Q: The target is LptC, a periplasmic protein of bacterial lipopolysaccharide export, and the binder is a nanobody.

Target: MYKILIIMLTLFAVGCARTGNIATPNPDEVSEITYNLNTDQNMRTWHFVNDDLTLRYSERDLNGRLISSNVRKVSPNDFNWLVTQFEDINYTKLQTRSKVVNSGFIGSQRSAAVAPETISIENLGGTYTFQKKGNIRFPPQLEKITQQIPTVFR

Starting binder: QVQLVESGGGSVQAGGSLRLSCAASGTTSSIKVMGWFRQAPGKEREGVAALLTSSGRAYYADSVKGRFTVSLDNAKNTVYLQMNSLKPEDTALYYCAAAREIPLFFSLPEGYDYWGQGTQVTVSA

A model of the two together, with the target as the first chain:
Amino acid sequence: MYKILIIMLTLFAVGCARTGNIATPNPDEVSEITYNLNTDQNMRTWHFVNDDLTLRYSERDLNGRLISSNVRKVSPNDFNWLVTQFEDINYTKLQTRSKVVNSGFIGSQRSAAVAPETISIENLGGTYTFQKKGNIRFPPQLEKITQQIPTVFR
Amino acid sequence: QVQLVESGGGSVQAGGSLRLSCAASGTTSSIKVMGWFRQAPGKEREGVAALLTSSGRAYYADSVKGRFTVSLDNAKNTVYLQMNSLKPEDTALYYCAAAREIPLFFSLPEGYDYWGQGTQVTVSA
């Protein structure tokens, strides 16, 4: 009974009525989201951090030198909105790793020297990373989210 | 194509209530998000509330949380904004907005495809 009550409080009741102190961590709480979009001209990174509610953008040339960076504050409600979109597609259950290509495909990957487009979601349970590599694509539901990320810095 | 028509604006004393309506017509089955924005003179348009049409889940700006409630009447394709405990700083032109794809951030106007003409809300001290 007591163990069930604690679980029920952390899952159903306590999250709604708490005073802000975390007595029981939510293992699925997203702490960071990182999106890397690389082209033949630059490497671009968007980094969303829950702890300080920031969106950090950086752009690097192909040698890794920083060209520009920017920081923007994001409201708690907008950050939660973004996290909810990942939760709604059940991101922890999606295939999180690039598929292993067959040996012939691996041996011909000259373009593998270019860092792949990636999105990573970090929560208390770990980091969930998706990569576009060769013929591997993001799941369609994830693609719809990632396509919008570059529009937030203009 | 979607058309949005707001109504229900007006003048009210501080502490009063108003209910805004936004009637949607056209290809409304394609709409995934309905939102409310407001713009006071000399300020940028800011997000007030948003609602996912699939689940009815609602999100609010901190400045209105607990005072405003957004809801959807699917039968009428109408979104409501119930505004309680109104304050003079709530004075603004209120806009209904709709998106075919879920915007990255609900409070930013980027990503919203359709906009109404706005309805004025004025709150006197």
């Amino acid at each position: 009974m007591y163990k069930i009550l604690i679980i029920m409080l952390t899952l159903f009741a306590v999250g709604c009525a708490r005073t802000g102190n975390i007595a029981t961590p939510n293992p699925d709480e997203v702490s960071e989201i990182t999106y890397n979009l690389n082209t033949d001209q630059n490497m671009r990174t968007w980094h969303f951090v829950n702890d300080d509610l920031t969106l950090r953008y950086s752009e690097r040339d192909l040698n890794g030198r920083l060209i520009s960076s920017n920081v923007r504050k994001v409201s708690p409600n907008d950050f939660n909105w973004l996290v909810t979109q990942f939760e709604d597609i059940n991101y922890t259950k999606l295939q999180t790793r690039s598929k292993v290509v067959n040996s012939g495909f691996i041996g011909s990957q000259r373009s593998a020297a270019v860092a792949p487009e990636t999105i990573s979601i970090e929560n208390l349970g770990g980091t969930y990373t998706f990569q576009k590599k060769g013929n591997i694509r993001f799941p369609p539901q994830l693609e719809k989210i990632t396509q919008q990320i570059p529009t937030v810095f203009r | 194509q979607v058309q949005l028509v707001e109504s229900g604006g007006g003048s009210v004393q501080a502490g009063g209530s108003l209910r805004l309506s936004c009637a949607a017509s056209g290809t409304t089955s394609s709409i995934k998000v309905m939102g409310w924005f407001r713009q006071a003179p000399g300020k940028e348009r800011e997000g007030v509330a948003a609602l996912l049409t699939s689940s009815g889940r609602a999100y609010y700006a901190d400045s209105v949380k607990g005072r405003f409630t957004v809801s959807l009447d699917n039968a009428k394709n109408t979104v409501y904004l119930q505004m309680n405990s109104l304050k003079p700083e709530d004075t603004a032109l209120y806009y209904c907005a709709a998106a075919r794809e879920i915007p990255l951030f609900f409070s930013l106007p980027e990503g919203y495809d359709y906009w109404g003409q706005g309805t004025q809300v004025t709150v006197s001290a």

How does this design sit?

A: Its CDR3 loop lays Leu104 and Phe105 against a largely hydrophobic patch including the target's Phe48, Leu82 and Val152. Binder Val33, Ala50, Leu52, Tyr59, Ile102 and Phe106 gather around target Trp81. Numbering is sequential along each chain, not by an antibody scheme. All structures and outcomes here are predictions, so experiments might show something different.

Q: Is predicted binding preserved, improved or reduced on mutating the binder's isoleucine 102 to tyrosine?

A: Improved, making this mutant the current lead. Tyr102 stays against target Gln85 but gives up Trp81 and a backbone hydrogen bond to Gln148. Binder Pro103 now rests on that tryptophan, and Leu104 reaches target Phe48 while losing other contacts. This mixed exchange doesn't clearly explain the gain.

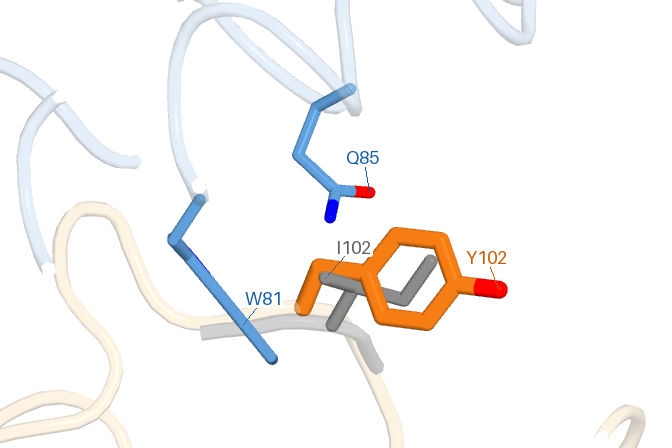
Isoleucine 102 to tyrosine by target Trp81 and Gln85, with the old side chain gray, the new orange and target residues blue. These views use one predicted model apiece and draw its polar contacts as dashes; the discussion ignores those that don't recur across predictions.

Q: How does phenylalanine 106 to asparagine affect the computed favourability of binding?

A: It goes down sharply. Phe106 lies against target Asn77, Asp78 and Trp81, and the mutant cannot be placed reliably. A small polar amide probably cannot replace the ring's broad surface.

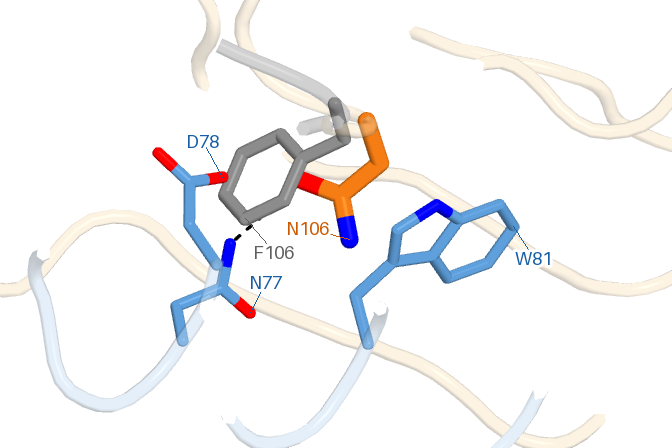
Phenylalanine 106 to asparagine, by target Asn77, Asp78 and Trp81.

Q: Quick check on tyrosine 102 to proline with glutamate 110 to tyrosine: gain, loss or wash?

A: A large predicted gain, and both enter the current lead. The binder shifts, with Pro102 keeping target Gln85 and recovering the backbone bond to Gln148. Where Glu110 only grazes target Thr151, Tyr110 rests on target Val152. Proline may steady the loop while tyrosine covers hydrophobic surface, but their contributions can't be separated.

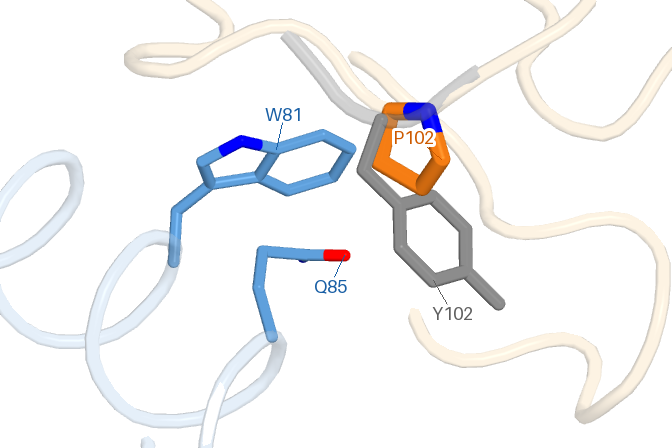
Tyrosine 102 to proline by target Trp81 and Gln85, with the old binder overlaid on the new pose.

Q: After phenylalanine 106 to tryptophan, does predicted binding go down?

A: Yes, it does. Trp106 keeps the same partners, but the binder moves, parting Ala50 from target Trp81 and breaking hydrogen bonds to target Thr84 and Asn77. The larger ring seems to fit at its neighbours' expense.

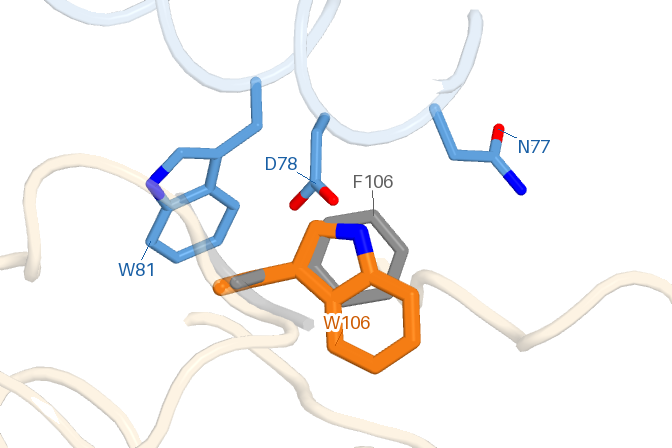
Phenylalanine 106 to tryptophan, by target Asn77, Asp78 and Trp81.

Q: Does glutamate 101 to phenylalanine preserve, improve or reduce modelled binding?

A: It roughly preserves it, and the current lead keeps glutamate. A salt bridge to target Lys144 gives way to packing against that lysine and neighbouring Ile145, plausibly an even trade.

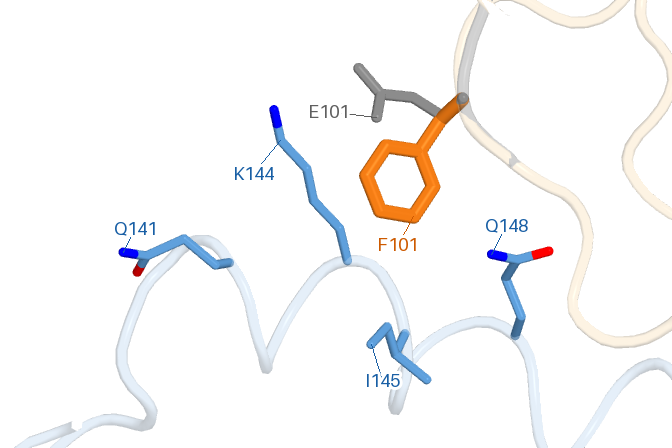
Glutamate 101 to phenylalanine, by target Lys144 and Ile145.

Q: What happens to predicted favourability with glutamate 101 to asparagine plus phenylalanine 105 to histidine?

A: It falls steeply, and no dependable arrangement emerges. The mutations remove the charge that pairs with target Lys144 and put a more polar ring where Phe105 meets target Phe48, Val74, Leu82 and Phe153. That greasy patch probably suits histidine poorly, though neither mutation is tested alone.

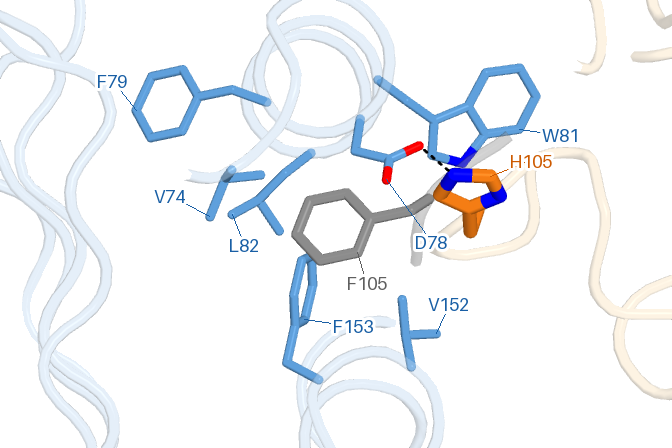
Phenylalanine 105 to histidine, by target Val74, Leu82 and Phe153.

Q: Tyrosine 59 to valine with glutamate 101 to leucine: gain, loss or wash?

A: A predicted loss. Val59 touches target Asn77 and Trp81 but lacks tyrosine's hydrogen bond to Thr84. Leu101 still lies against target Lys144, without the salt bridge. Either missing polar link could matter, despite a new bridge from binder Arg57 to target Asp88.

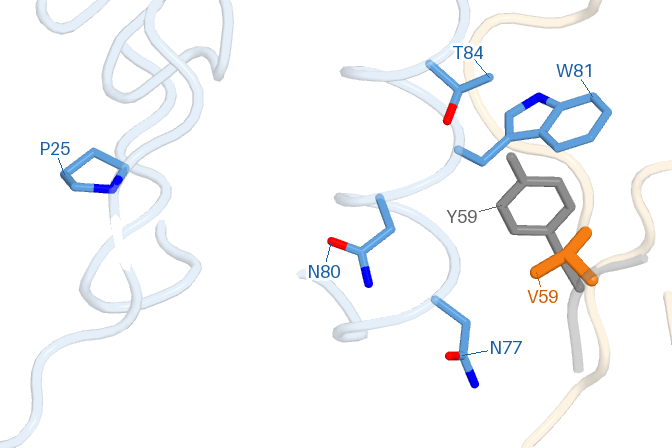
Tyrosine 59 to valine, by target Asn77, Trp81 and Thr84.

Q: Does computed binding drop after serine 55 to methionine and proline 103 to isoleucine?

A: Yes, greatly. Met55 reaches target Asp88, where serine has no lasting partner, and Ile103 adds packing on target Trp81. However, the binder shifts, and Leu104 and Phe105 lose target Phe153. Losing proline's rigidity may hurt, but the contacts alone don't explain so large a drop.

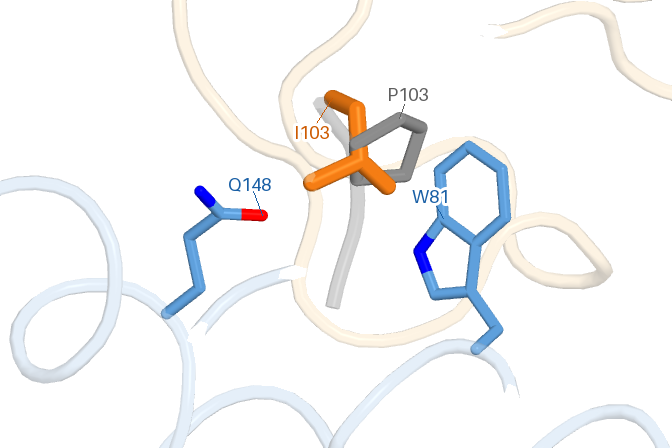
Proline 103 to isoleucine, by target Trp81 and Gln148.

Q: Is predicted binding preserved, improved or reduced by leucine 52 to arginine with phenylalanine 105 to glutamine?

A: Strongly reduced, with no trustworthy placement. In the current lead, Leu52 touches target Trp81 and Phe105 sits in the hydrophobic patch. Burying charged or polar groups there is probably costly, and either could be responsible.

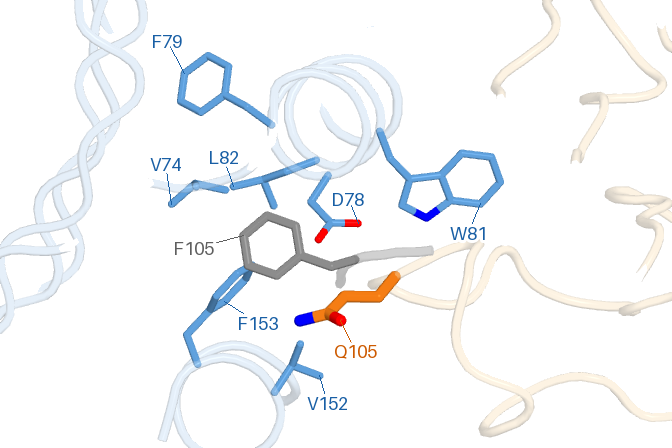
Phenylalanine 105 to glutamine, by target Val74, Leu82 and Phe153.

Q: How does modelled favourability respond to proline 102 to alanine with phenylalanine 106 to tryptophan?

A: It goes far down. Ala102 loses target Gln85, and Trp106 loses the backbone bond to target Asp78, on top of the losses seen with tryptophan alone. The pair fares worse than that single mutant, suggesting that Pro102 contributes.

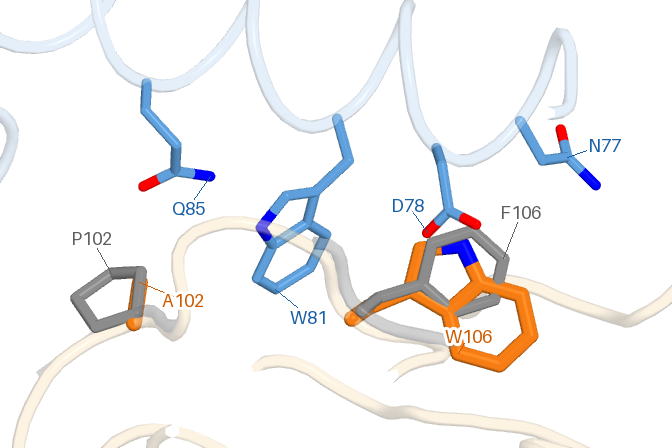
Proline 102 to alanine and phenylalanine 106 to tryptophan, by target Asp78, Trp81 and Gln85.

Q: Gain, loss or wash for valine 33 to isoleucine with phenylalanine 106 to tryptophan?

A: A large predicted loss, leaving the binder's position uncertain. Both original residues touch target Trp81, so enlarging them together may crowd it.

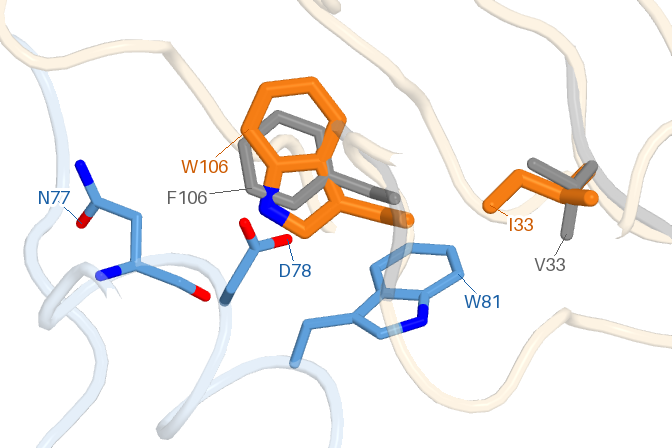
Valine 33 to isoleucine and phenylalanine 106 to tryptophan, overlaid on the earlier pose by target Asn77, Asp78 and Trp81.

Q: After valine 33 to threonine and leucine 52 to phenylalanine, does predicted binding go down?

A: No, it goes up, and this becomes the current lead. Both positions keep target Trp81, while Phe52 extends along the same helix to Thr84 and Gln85. Binder Arg57 gains a salt bridge to target Glu87, and Pro103 a backbone bond to target Gln85. The ring's wider coverage may help, but the gain belongs to the pair.

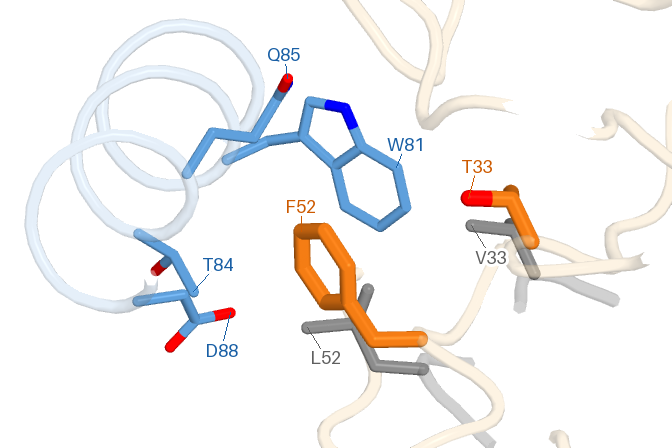
Valine 33 to threonine and leucine 52 to phenylalanine, by target Trp81, Thr84 and Gln85.

Q: Is computed binding preserved, improved or reduced following glutamate 101 to lysine?

A: Reduced. The salt bridge to target Lys144 disappears, and Lys101 only brushes that residue and nearby Gln147 and Gln148. Binder Arg57 loses its bridge too. Since phenylalanine is tolerated here, the likely trouble is like-charge repulsion without compensating packing.

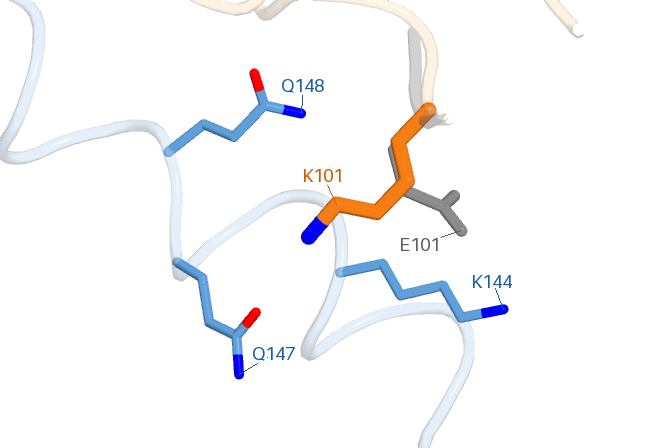
Glutamate 101 to lysine, by target Lys144, Gln147 and Gln148.

Q: How is predicted favourability affected by phenylalanine 52 to arginine with leucine 104 to isoleucine?

A: It goes down. Arg52 pairs with target Asp88 but surrenders packing on Thr84 and Gln85. Ile104 keeps leucine's packing partners yet loses the backbone bonds to target Gln85 and Gln148. Branching nearer the backbone may disturb the loop, though the lost ring could matter as much.

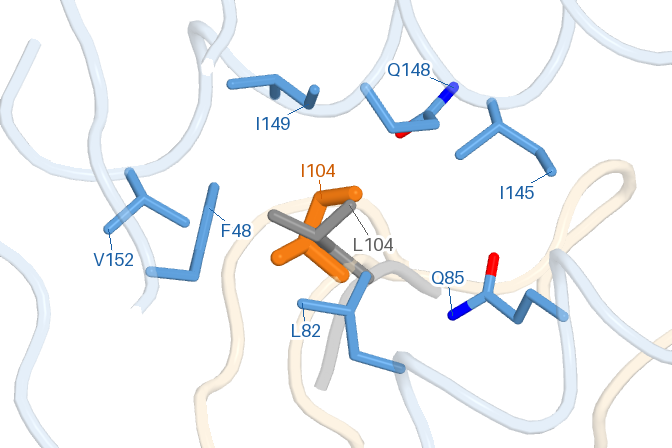
Leucine 104 to isoleucine, by target Phe48, Leu82, Gln85 and Gln148.

Q: Proline 103 to valine with tyrosine 110 to alanine: gain, loss or wash?

A: A heavy predicted loss. Val103 keeps its backbone bonds and adds contact with target Trp81, but Ala110 no longer reaches target Val152. Salt bridges to target Glu87 and Lys144 also vanish. A looser loop and less hydrophobic cover are both plausible causes.

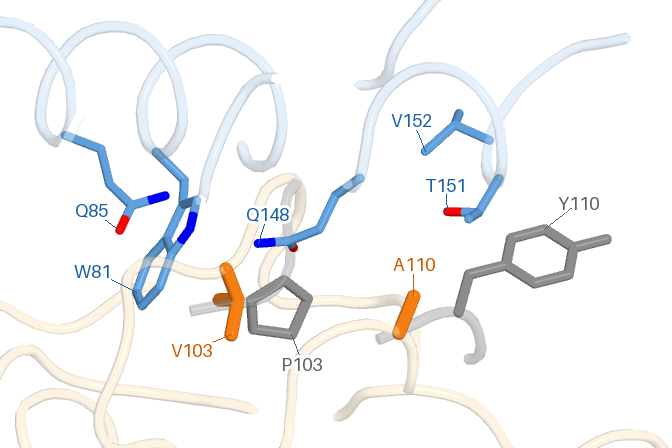
Proline 103 to valine and tyrosine 110 to alanine, by target Trp81, Gln85 and Val152.

Q: Does modelled binding fall after arginine 57 to glycine and serine 107 to lysine?

A: Yes, by a lot. Gly57 loses arginine's links to target Thr84 and Glu87. Lys107 swaps serine's hydrogen bonds to target Asp78 for a salt bridge, and binder Phe106 loses hold of that aspartate. The new charge pair apparently cannot make up for all this.

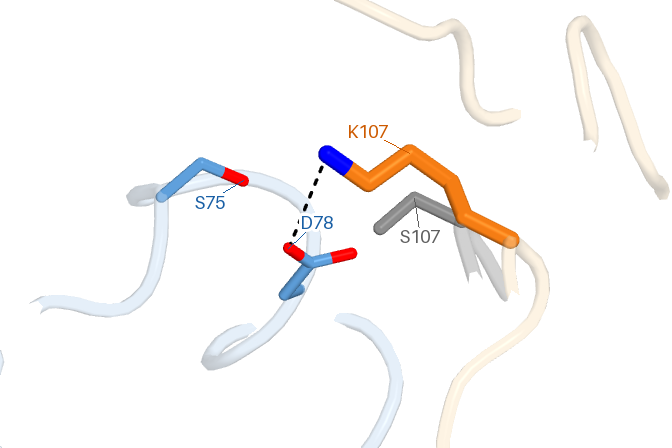
Serine 107 to lysine, by target Ser75 and Asp78.

Q: Which design comes out best overall?

A: The one carrying valine 33 to threonine, leucine 52 to phenylalanine, isoleucine 102 to proline and glutamate 110 to tyrosine. It is predicted to bind far better than the start, with a confidently modelled interface.

Final binder: QVQLVESGGGSVQAGGSLRLSCAASGTTSSIKTMGWFRQAPGKEREGVAALFTSSGRAYYADSVKGRFTVSLDNAKNTVYLQMNSLKPEDTALYYCAAAREPPLFFSLPYGYDYWGQGTQVTVSA

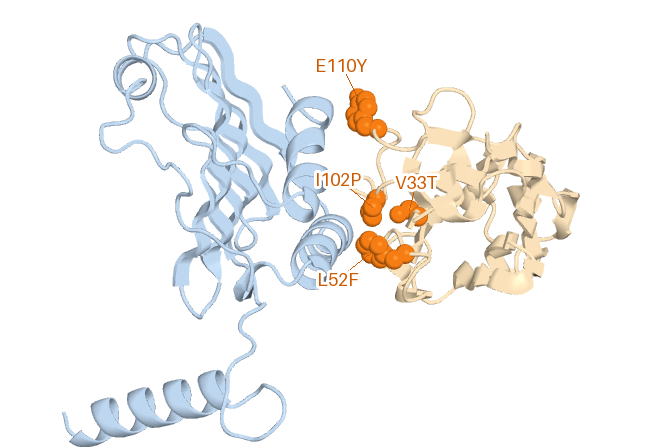
The final complex, with the target pale blue, the binder pale orange and side chains that differ from the start as orange spheres.

Q: What does this target want from a binder?

A: The predictions favour hydrophobic Leu104 and Phe105 on the target's Phe48, Leu82 and Val152 patch, with Tyr110 alongside. Around target Trp81 they favour aromatic Phe52, Tyr59 and Phe106, small Thr33, and prolines at binder positions 102 and 103. At the polar edges, they favour Ser107 bonding to target Asp78, Arg57 reaching target Thr84 and Glu87, and either glutamate or phenylalanine at 101 against target Lys144.

They disfavour asparagine or tryptophan at binder position 106 and lysine at 101. With less certainty, because the evidence comes from paired mutations, they also argue against polar residues at 105, arginine at 52, replacing either proline, or trading established hydrogen bonds for a new salt bridge.